# Side-chain chemistry at an antibody interface with an Spx/MgsR family protein

The target is an Spx/MgsR family RNA polymerase-binding regulatory protein from a Gammaproteobacteria bacterium: MTKIYGIRSCDTCRKALAWLASHHIKYEFIDLRADGIDEGLVRRWQKVAGWETLLNKRSITWRKIPPFDREDLNADKACELILSFPTVMKRPVLDNGKQVILGFNGLSYDKLQLK

The starting binder is an antibody Fv: VH: DVQLQESGPSLVKPSQTLSLTCSVTGDSITRHMWSWIRKFPGNRLEYMGFVLRLGSPNYNPSLKSRISITRDTSKNQYYLDLNSVTTEDTATYYCANLFLEYWGQGTLVTVSA VL: DIVLTQSPATLSVTPGNSVSLSCRASQSVGDELHWYQQKSHESPRLLIKYASMLMSGIPSRFSGSGSGTDFTLSINSVETEDFGMYFCQQDFELISTFGGGTKLEIK

A model of the two together, with the target as the first chain:
């Protein structure tokens, strides 16, 4: 089952959902601001994409985090930030158990058609 | 479910340190972020500060040198210490999670001579 | 500091009528504006997060709207249990601020 994690009002998330619908891909949407995320999923995504790649340092959420808590980062500290503030993570995150795709563009999502 | 309960003195003298305890039940305090809020006479609310999951504190600049928020994970409690209090610190004090979804019942602290 | 100005300070309403409560921010807070109800001798209760997200267990007669600097809490067909204080709160900054409150009372 394809799961997509994001925020319903986010423009990039809307584009991803529209792409999935237009390509008849069944999915479950998980809202980061309502449902939270599991540490196991964050650790999995960090392994696949790298902990630095998973963080969205341009987010409003990143700005809110005190400077001391976002300095000297590593995988563990980044995971704690994402668990504390899920919206500091890049969005959407698509995970179908085999593939993990961060953000959205049509080319990256075309990989879903190969499986 | 997570439950919060404030405890501490109801009367504190000026220049002393106000110390409050928040007891948390229903989950480990290390799984959440925690805050202190106060409500003054006249219904003004002030967000005092918070601690992150790893224990790092952050404080309202208006209280910066007077406030300390700490925790004891073995007792599942976190604490507010407010130094050098004045009568202007008279308020109802609440503990809550950082996002203010769960609140304690509040405890009135009066600062008077 | 981001100042939140709530109006009116007091709102008298006959049960069954609808009301709107205003919260205006001194600068944009995006959708990072939240609404609380506080009845006498109770702690605040979160009603709405992110301007319009109704919390689980809150009656559907409550709704929120707005973004940026201008936000509204609406109560459709006020019930007697709705009387009390209403506060808005912004956490665009994590050390957040609150509005001065609107008292909803029976007319």
């Amino acid at each position: 089952m394809t799961k997509i994690y994001g925020i319903r009002s986010c423009d990039t998330c809307r584009k991803a959902l529209a792409w999935l619908a237009s390509h008849h891909i069944k999915y479950e949407f998980i809202d980061l601001r309502a449902d939270g995320i599991d540490e196991g999923l964050v650790r999995r995504w960090q392994k696949v994409a790298g902990w630095e790649t998973l963080l969205n340092k341009r987010s409003i959420t990143w700005r809110k985090i005190p400077p001391f808590d976002r300095e000297d980062l590593n995988a563990d500290k980044a995971c704690e930030l994402i668990l504390s503030f899920p919206t500091v993570m890049k969005r959407p995150v698509l995970d179908n158990g085999k593939q993990v795709i961060l953000g959205f563009n049509g080319l990256s999502y075309d990989k879903l058609q190969l499986k | 479910d997570v439950q919060l309960q404030e405890s501490g003195p109801s009367l504190v003298k000026p220049s002393q340190t106000l110390s409050l305890t928040c007891s948390v039940t229903g989950d480990s305090i290390t799984r959440h972020m925690w805050s202190w809020i106060r409500k003054f006479p006249g219904n003004r609310l002030e967000y005092m500060g918070f601690v992150l999951r790893l224990g790092s504190p952050n404080y309202n600049p208006s209280l910066k040198s007077r406030i300390s928020i700490t925790r004891d994970t073995s007792k599942n409690q976190y604490y507010l210490d407010l130094n050098s209090v004045t009568t202007e610190d008279t308020a109802t004090y609440y503990c809550a999670n950082l996002f203010l979804e769960y609140w304690g019942q509040g405890t009135l602290v009066t600062v008077s001579a | 500091d981001i100042v939140l100005t709530q109006s009116p300070a007091t709102l008298s309403v006959t049960p069954g009528n609808s009301v709107s409560l205003s919260c205006r921010a001194s600068q944009s807070v995006g959708d990072e504006l939240h609404w609380y109800q506080q009845k006498s001798h109770e702690s605040p209760r979160l009603l709405i997060k992110y301007a319009s997200m109704l919390m689980s267990g809150i009656p559907s007669r409550f709704s929120g709207s707005g973004s940026g600097t201008d936000f509204t809490l609406s109560i459709n067909s006020v019930e007697t249990e709705d009387f009390g204080m209403y506060f808005c709160q912004q956490d665009f900054e994590l050390i957040s601020t609150f509005g001065g409150g609107t008292k909803l009372e029976i007319k």

In the starting complex, both antibody chains surround target F85. The heavy chain also meets target P66, D69, E80, L83 and S84, while the light chain reaches target R33, I60, R63 and K64. Numbering is sequential along each chain and follows no antibody scheme.

All structures and binding effects here are computed predictions, with no laboratory measurement behind them. Each mutant is made from the running best, initially the starting design, and its mutations are carried forward only where stated.

## The loops around target F85

The first mutant is light-chain Y50->V/E93->S/L94->I. Y50 lies against target R33, E93 has no stable partner, and L94 touches target K64 and F85. Under these mutations, predicted affinity falls sharply. No reliable binding arrangement emerges. Losing the ring beside target R33 or reshaping the leucine could be responsible, but the effects cannot be separated.

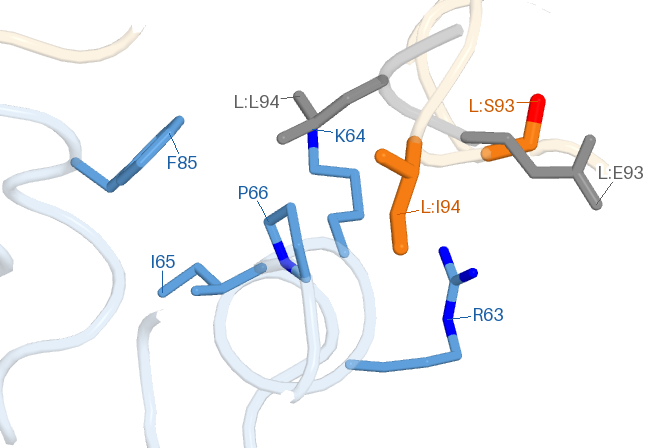
Light-chain L94->I/E93->S is overlaid on the earlier pose near target K64, P66 and F85, with old side chains gray, new ones orange and target residues blue. Only one of the repeated predictions is pictured each time, with dashes for its possible hydrogen bonds; some don't hold up in repeat predictions, and the text doesn't count them.

Heavy-chain L54->D/F99->Y with light-chain Y50->Q alters residues touching target E80, F85 and R33, respectively. In simulations of the complex, this mutant is predicted to bind far less favorably than the running best. Its placement is uncertain. Repulsion between the new aspartate and target E80 is one possible cause among several.

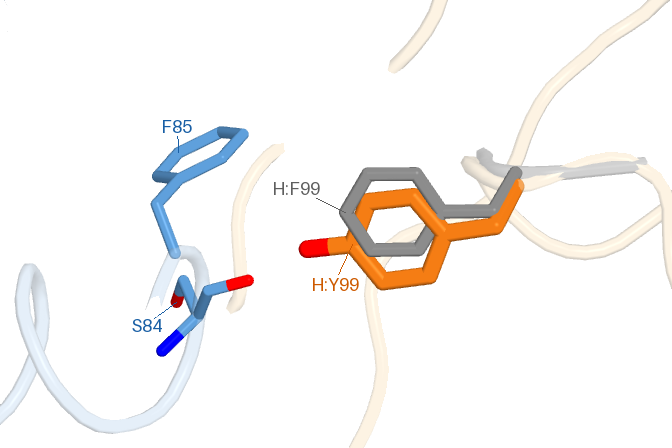
Heavy-chain F99->Y is overlaid on the earlier pose beside target S84 and F85.

Heavy-chain L52->G removes a CDR-H2 side chain that rests on target D69 and F85. Benchmarked against the running best, the mutant ranks far lower for predicted binding. The complex is no longer well defined. Glycine probably leaves a gap beside the target's aromatic ring and may also loosen the loop.

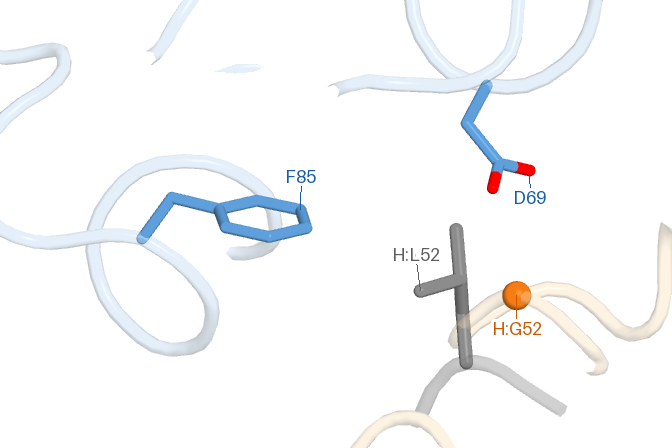
Heavy-chain L52->G is shown with target D69 and F85.

Heavy-chain M33->S/L52->R/L54->N replaces the methionine against target S84 and F85, the leucine against target D69 and F85, and the leucine against target E80. As long as these mutations are included, the binder is expected to fall far short of the running best. No dependable contacts can be assigned. Making three nonpolar residues polar or charged at once plausibly removes too much packing.

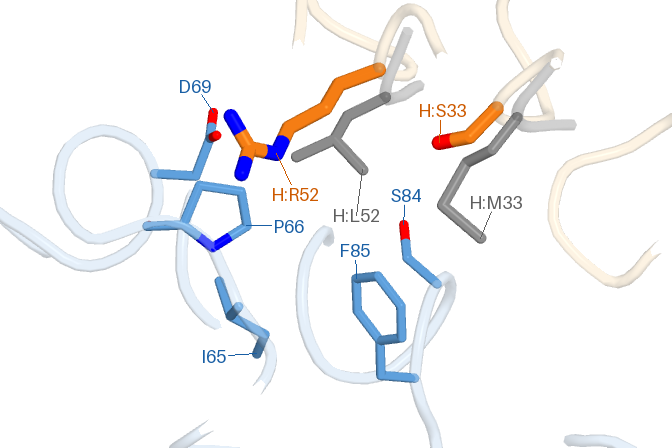
Heavy-chain M33->S/L52->R is overlaid on the earlier pose near target D69, S84 and F85.

Heavy-chain F99->N puts a small amide in place of a CDR-H3 ring that touches target F85. With this mutation, modelled binding weakens greatly. The antibody finds no convincing position, perhaps because asparagine gives up the aromatic contact and is too short to reach another partner.

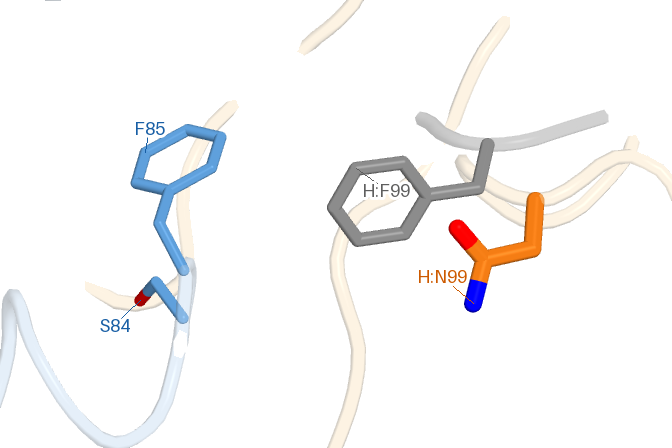
Heavy-chain F99->N is shown with target S84 and F85.

## The CDR3 loops

Light-chain F92->T replaces a residue that lies against target I60 and R63 and makes a backbone hydrogen bond with the latter. Under this mutation, predicted affinity holds about steady, and the running best is unchanged. Threonine only grazes target K64, which suggests that the ring's contacts contribute little.

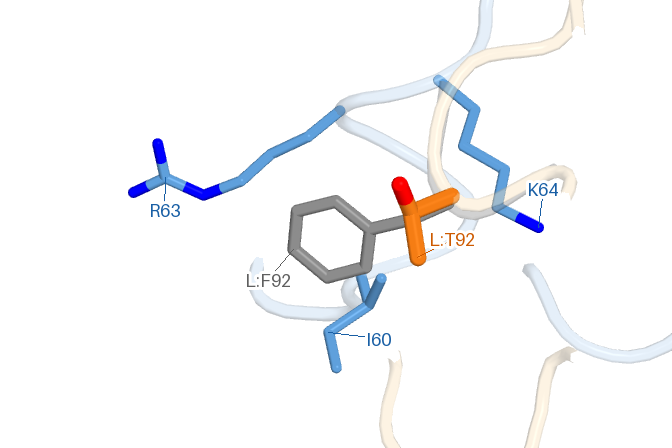
Light-chain F92->T is shown with target I60, R63 and K64.

Heavy-chain L98->Y enlarges a side chain that touches target F85. In simulations, the mutant is predicted to bind more favorably than the running best and takes its place. Tyrosine keeps the contact, while light-chain K49 now touches target A34 and hydrogen-bonds to the backbone of target R33 and A34. Heavy-chain F99 leaves target F85, and light-chain D91 and F92 lose their backbone hydrogen bonds with the target. The gain may therefore reflect a shift in how the antibody sits as much as the new ring itself.

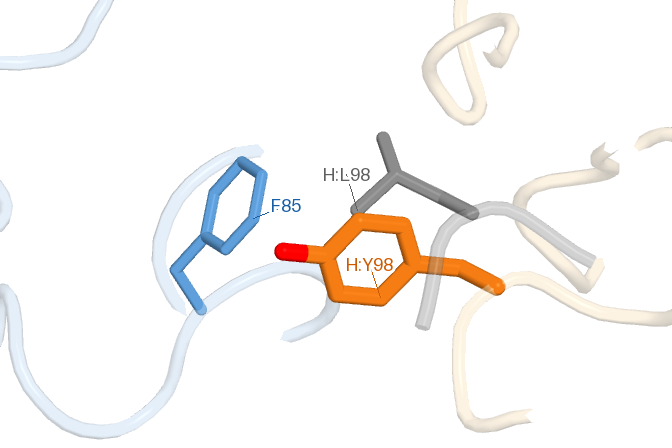
Heavy-chain L98->Y is shown with target F85.

## The heavy-chain surface facing target S84

Heavy-chain M33->K introduces a positive charge where CDR-H1 meets target S84 and F85. Against the running best, the mutant ranks far lower for computed binding. Its position on the target is unresolved. Lysine resembles methionine in length, so the likely cost is burying a charge without a partner.

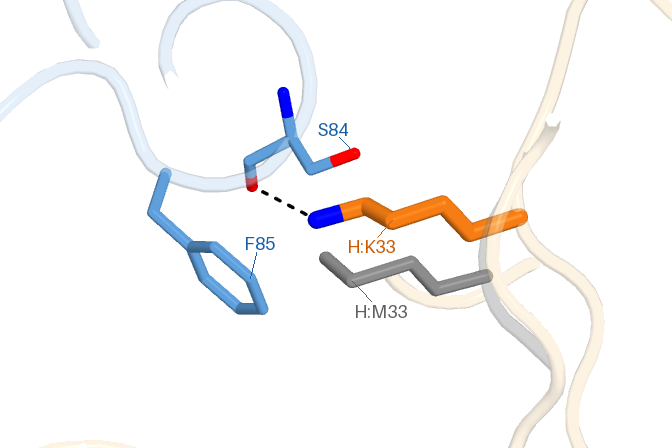
Heavy-chain M33->K is shown with target S84 and F85.

Heavy-chain F99->V shrinks a residue that by now only brushes target S84. As long as valine is present, the binder is predicted to underperform the running best. Valine makes no persistent contact, heavy-chain R53 loses its packing against target S84, and light-chain K49 releases target A34. The larger side chain may support these contacts indirectly.

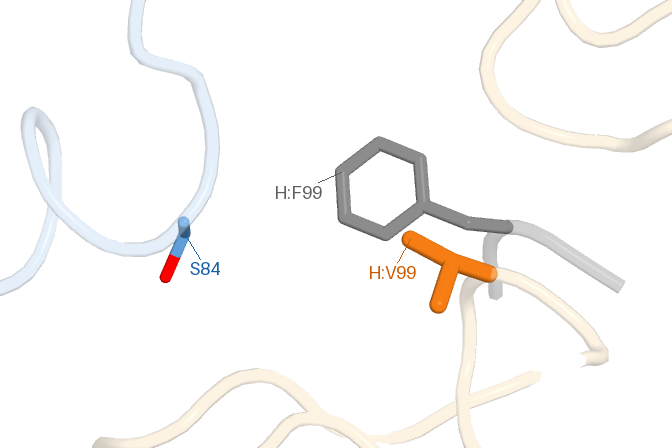
Heavy-chain F99->V is shown with target S84.

Heavy-chain L52->N exchanges the leucine against target D69 and F85 for a polar residue of similar size. With this mutation, predicted binding weakens severely. No trustworthy arrangement remains. Together with the glycine mutant, this suggests that the position needs nonpolar bulk.

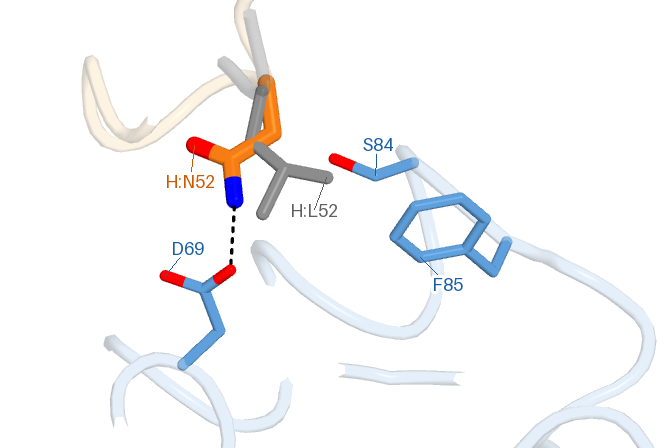
Heavy-chain L52->N is shown with target D69, S84 and F85.

Heavy-chain M33->N/L52->I/F99->K changes the same three positions together. M33 touches target S84 and F85, L52 touches target D69 and F85, and F99 skims target S84. Under these mutations, predicted affinity goes up, and all three are carried forward.

Heavy-chain N33 hydrogen-bonds to both the side chain and backbone of target S84, and I52 preserves the leucine's contacts. Heavy-chain K99 forms a salt bridge with target D35 and a hydrogen bond to the backbone of target R33. Elsewhere, heavy-chain R53 gains a backbone hydrogen bond with target S84, while heavy-chain E101 comes near the like-charged target D35. Heavy-chain Y98 loses its contact with target F85, and light-chain K49 loses both hydrogen bonds. Well-matched polar partners probably outweigh these costs, although no single mutation can be credited.

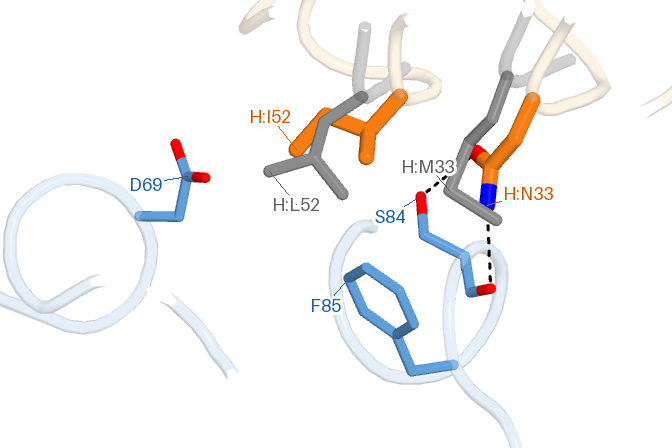
Heavy-chain M33->N/L52->I is shown with target D69, S84 and F85.

## The charged surfaces around target R33, K64 and E80

Light-chain Y50->F removes the hydroxyl from a CDR-L2 residue that rests on target R33 and now also hydrogen-bonds to its backbone. In simulations, the mutant is expected to bind about as favorably as the running best, which keeps its tyrosine. Phenylalanine retains the packing without the hydrogen bond, so the hydroxyl appears dispensable.

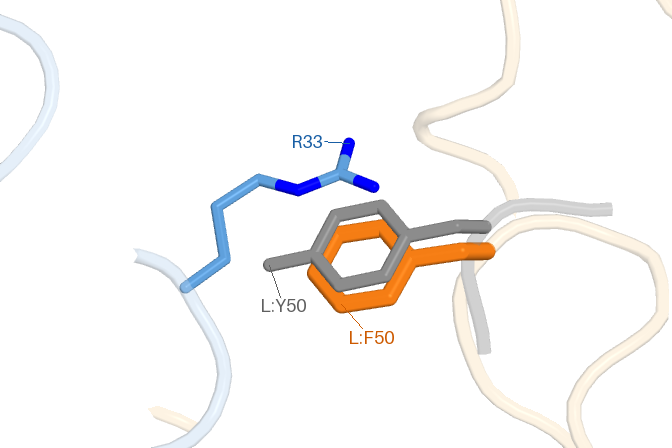
Light-chain Y50->F is shown with target R33.

Heavy-chain R53->Y/E101->K is combined with light-chain Y50->L. The arginine forms a salt bridge with target E80 and contacts target L83 and S84, the glutamate sits near target D35, and the tyrosine engages target R33. Compared with the running best, the mutant ranks far lower for predicted binding. Its geometry is too uncertain to interpret. Loss of the salt bridge or the light-chain ring could mask any benefit from reversing the charge near target D35.

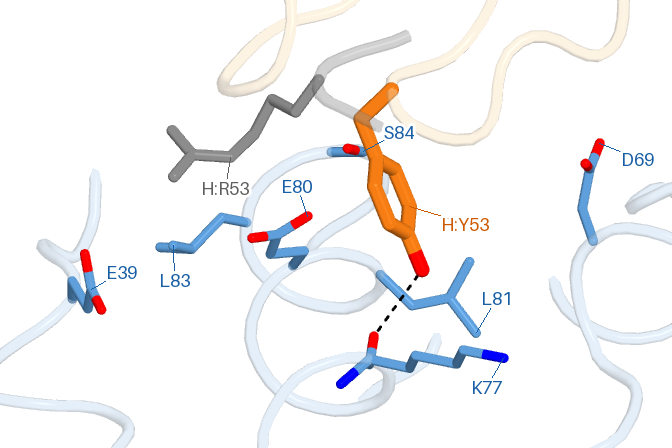
Heavy-chain R53->Y is shown with target residues including E80, L83 and S84.

Heavy-chain N33->L/S56->E with light-chain Y50->F alters the hydrogen-bond partners of target S84, D69 and R33, respectively. As long as this set is included, the binder is expected to trail the running best by a wide margin. It has no clear placement. Because light-chain Y50->F is tolerated alone, the heavy-chain mutations are the likelier cause: leucine cannot reproduce the amide's hydrogen bonds, and glutamate may repel target D69.

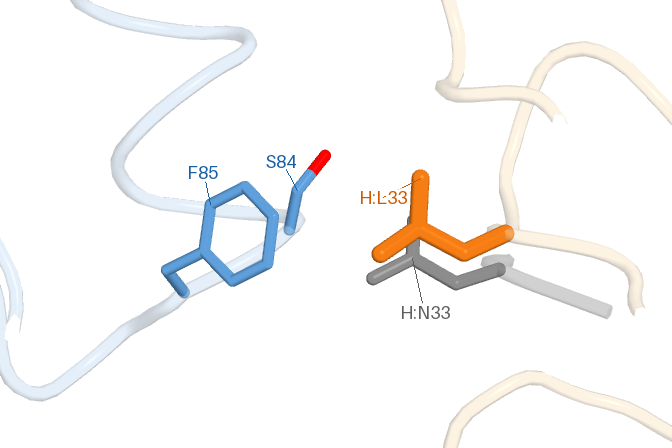
Heavy-chain N33->L is shown with target S84 and F85.

Heavy-chain K99->N accompanies light-chain E32->D/F92->D. The lysine engages target R33 and D35, and the glutamate just reaches target R33. The phenylalanine now lies against target I60 and K64, making a backbone hydrogen bond with the latter. With these mutations, modelled binding weakens greatly. Heavy-chain N99 and light-chain D32 have no lasting contacts, while light-chain D92 keeps the backbone bond and adds a salt bridge to target K64. Heavy-chain R53 and L54 gain some packing, but R53 loses its backbone bond with target S84. The new contacts apparently cannot offset the losses, plausibly those of the lysine above all.

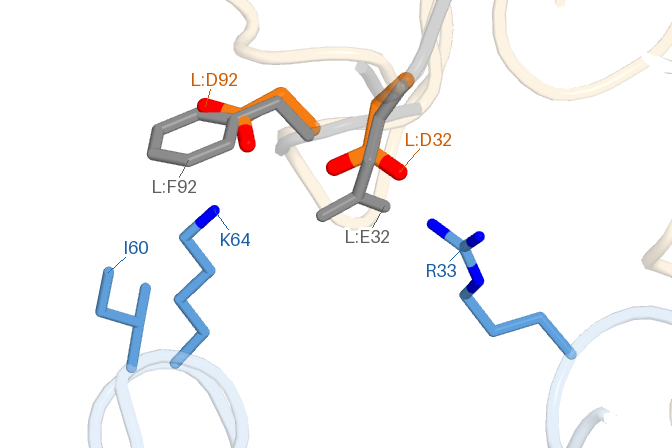
Light-chain E32->D/F92->D is shown with target R33, I60 and K64.

## The CDR-H2 surface

Heavy-chain N58->L replaces an amide in only glancing contact with target P66 and D69. Under this mutation, computed affinity rises, and the mutant becomes the running best. Leucine settles against target P66, whose nonpolar ring probably suits it better than it suits an amide. Heavy-chain R53 and L54 gain packing against target E80 and L81, respectively, while heavy-chain I52 loses contact with target D69.

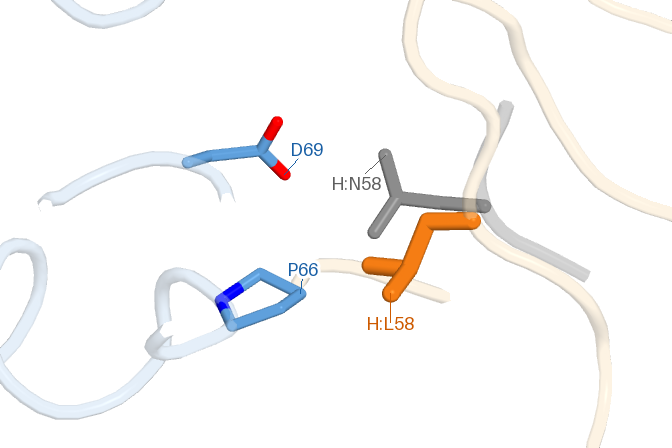
Heavy-chain N58->L is shown with target P66 and D69.

Heavy-chain R53->Q neutralizes a residue that lies along target E80, L83 and S84, with a salt bridge to the first and a backbone hydrogen bond with the last. In simulations, the mutant is predicted to bind far less favorably than the running best. Glutamine scarcely reaches these residues, and heavy-chain K99 loses its salt bridge to target D35. Both the charge and the length of arginine probably matter.

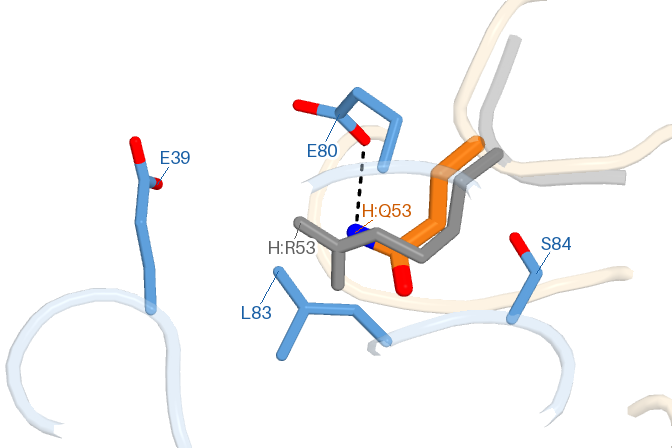
Heavy-chain R53->Q is shown with target E39, E80, L83 and S84.

## The whole interface

The best design overall carries heavy-chain M33->N/L52->I/N58->L/L98->Y/F99->K and an unchanged light chain. It ranks far above the start for predicted binding, and its interface is modelled with confidence.

Its sequence is: VH: DVQLQESGPSLVKPSQTLSLTCSVTGDSITRHNWSWIRKFPGNRLEYMGFVIRLGSPLYNPSLKSRISITRDTSKNQYYLDLNSVTTEDTATYYCANYKLEYWGQGTLVTVSA VL: DIVLTQSPATLSVTPGNSVSLSCRASQSVGDELHWYQQKSHESPRLLIKYASMLMSGIPSRFSGSGSGTDFTLSINSVETEDFGMYFCQQDFELISTFGGGTKLEIK

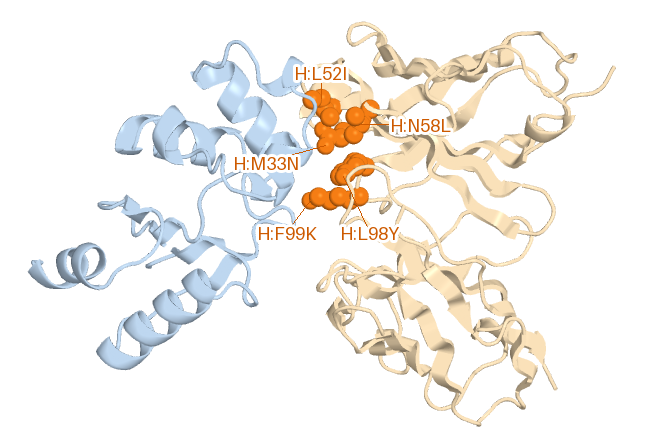
The final complex is shown with the target pale blue, the binder pale orange and side chains that differ from the start as orange spheres.

The predictions favor a nonpolar enclosure for target F85, supplied in the final model by heavy-chain F50, I52 and Y98 and light-chain L94, with heavy-chain L58 covering target P66. Around this core they favor matched polar groups on the heavy chain: an amide at 33 for target S84, a serine at 56 for target D69, and long, positive side chains at 53 and 99 for target E80 and D35. Support for the choices at 33, 56 and 99 rests on combined mutations. On the light chain, either tyrosine or phenylalanine serves at 50 against target R33, and position 92 tolerates threonine in the starting design.

The predictions disfavor glycine or a polar residue at heavy-chain 52, lysine at heavy-chain 33, short side chains at heavy-chain 99, and loss of the arginine at heavy-chain 53.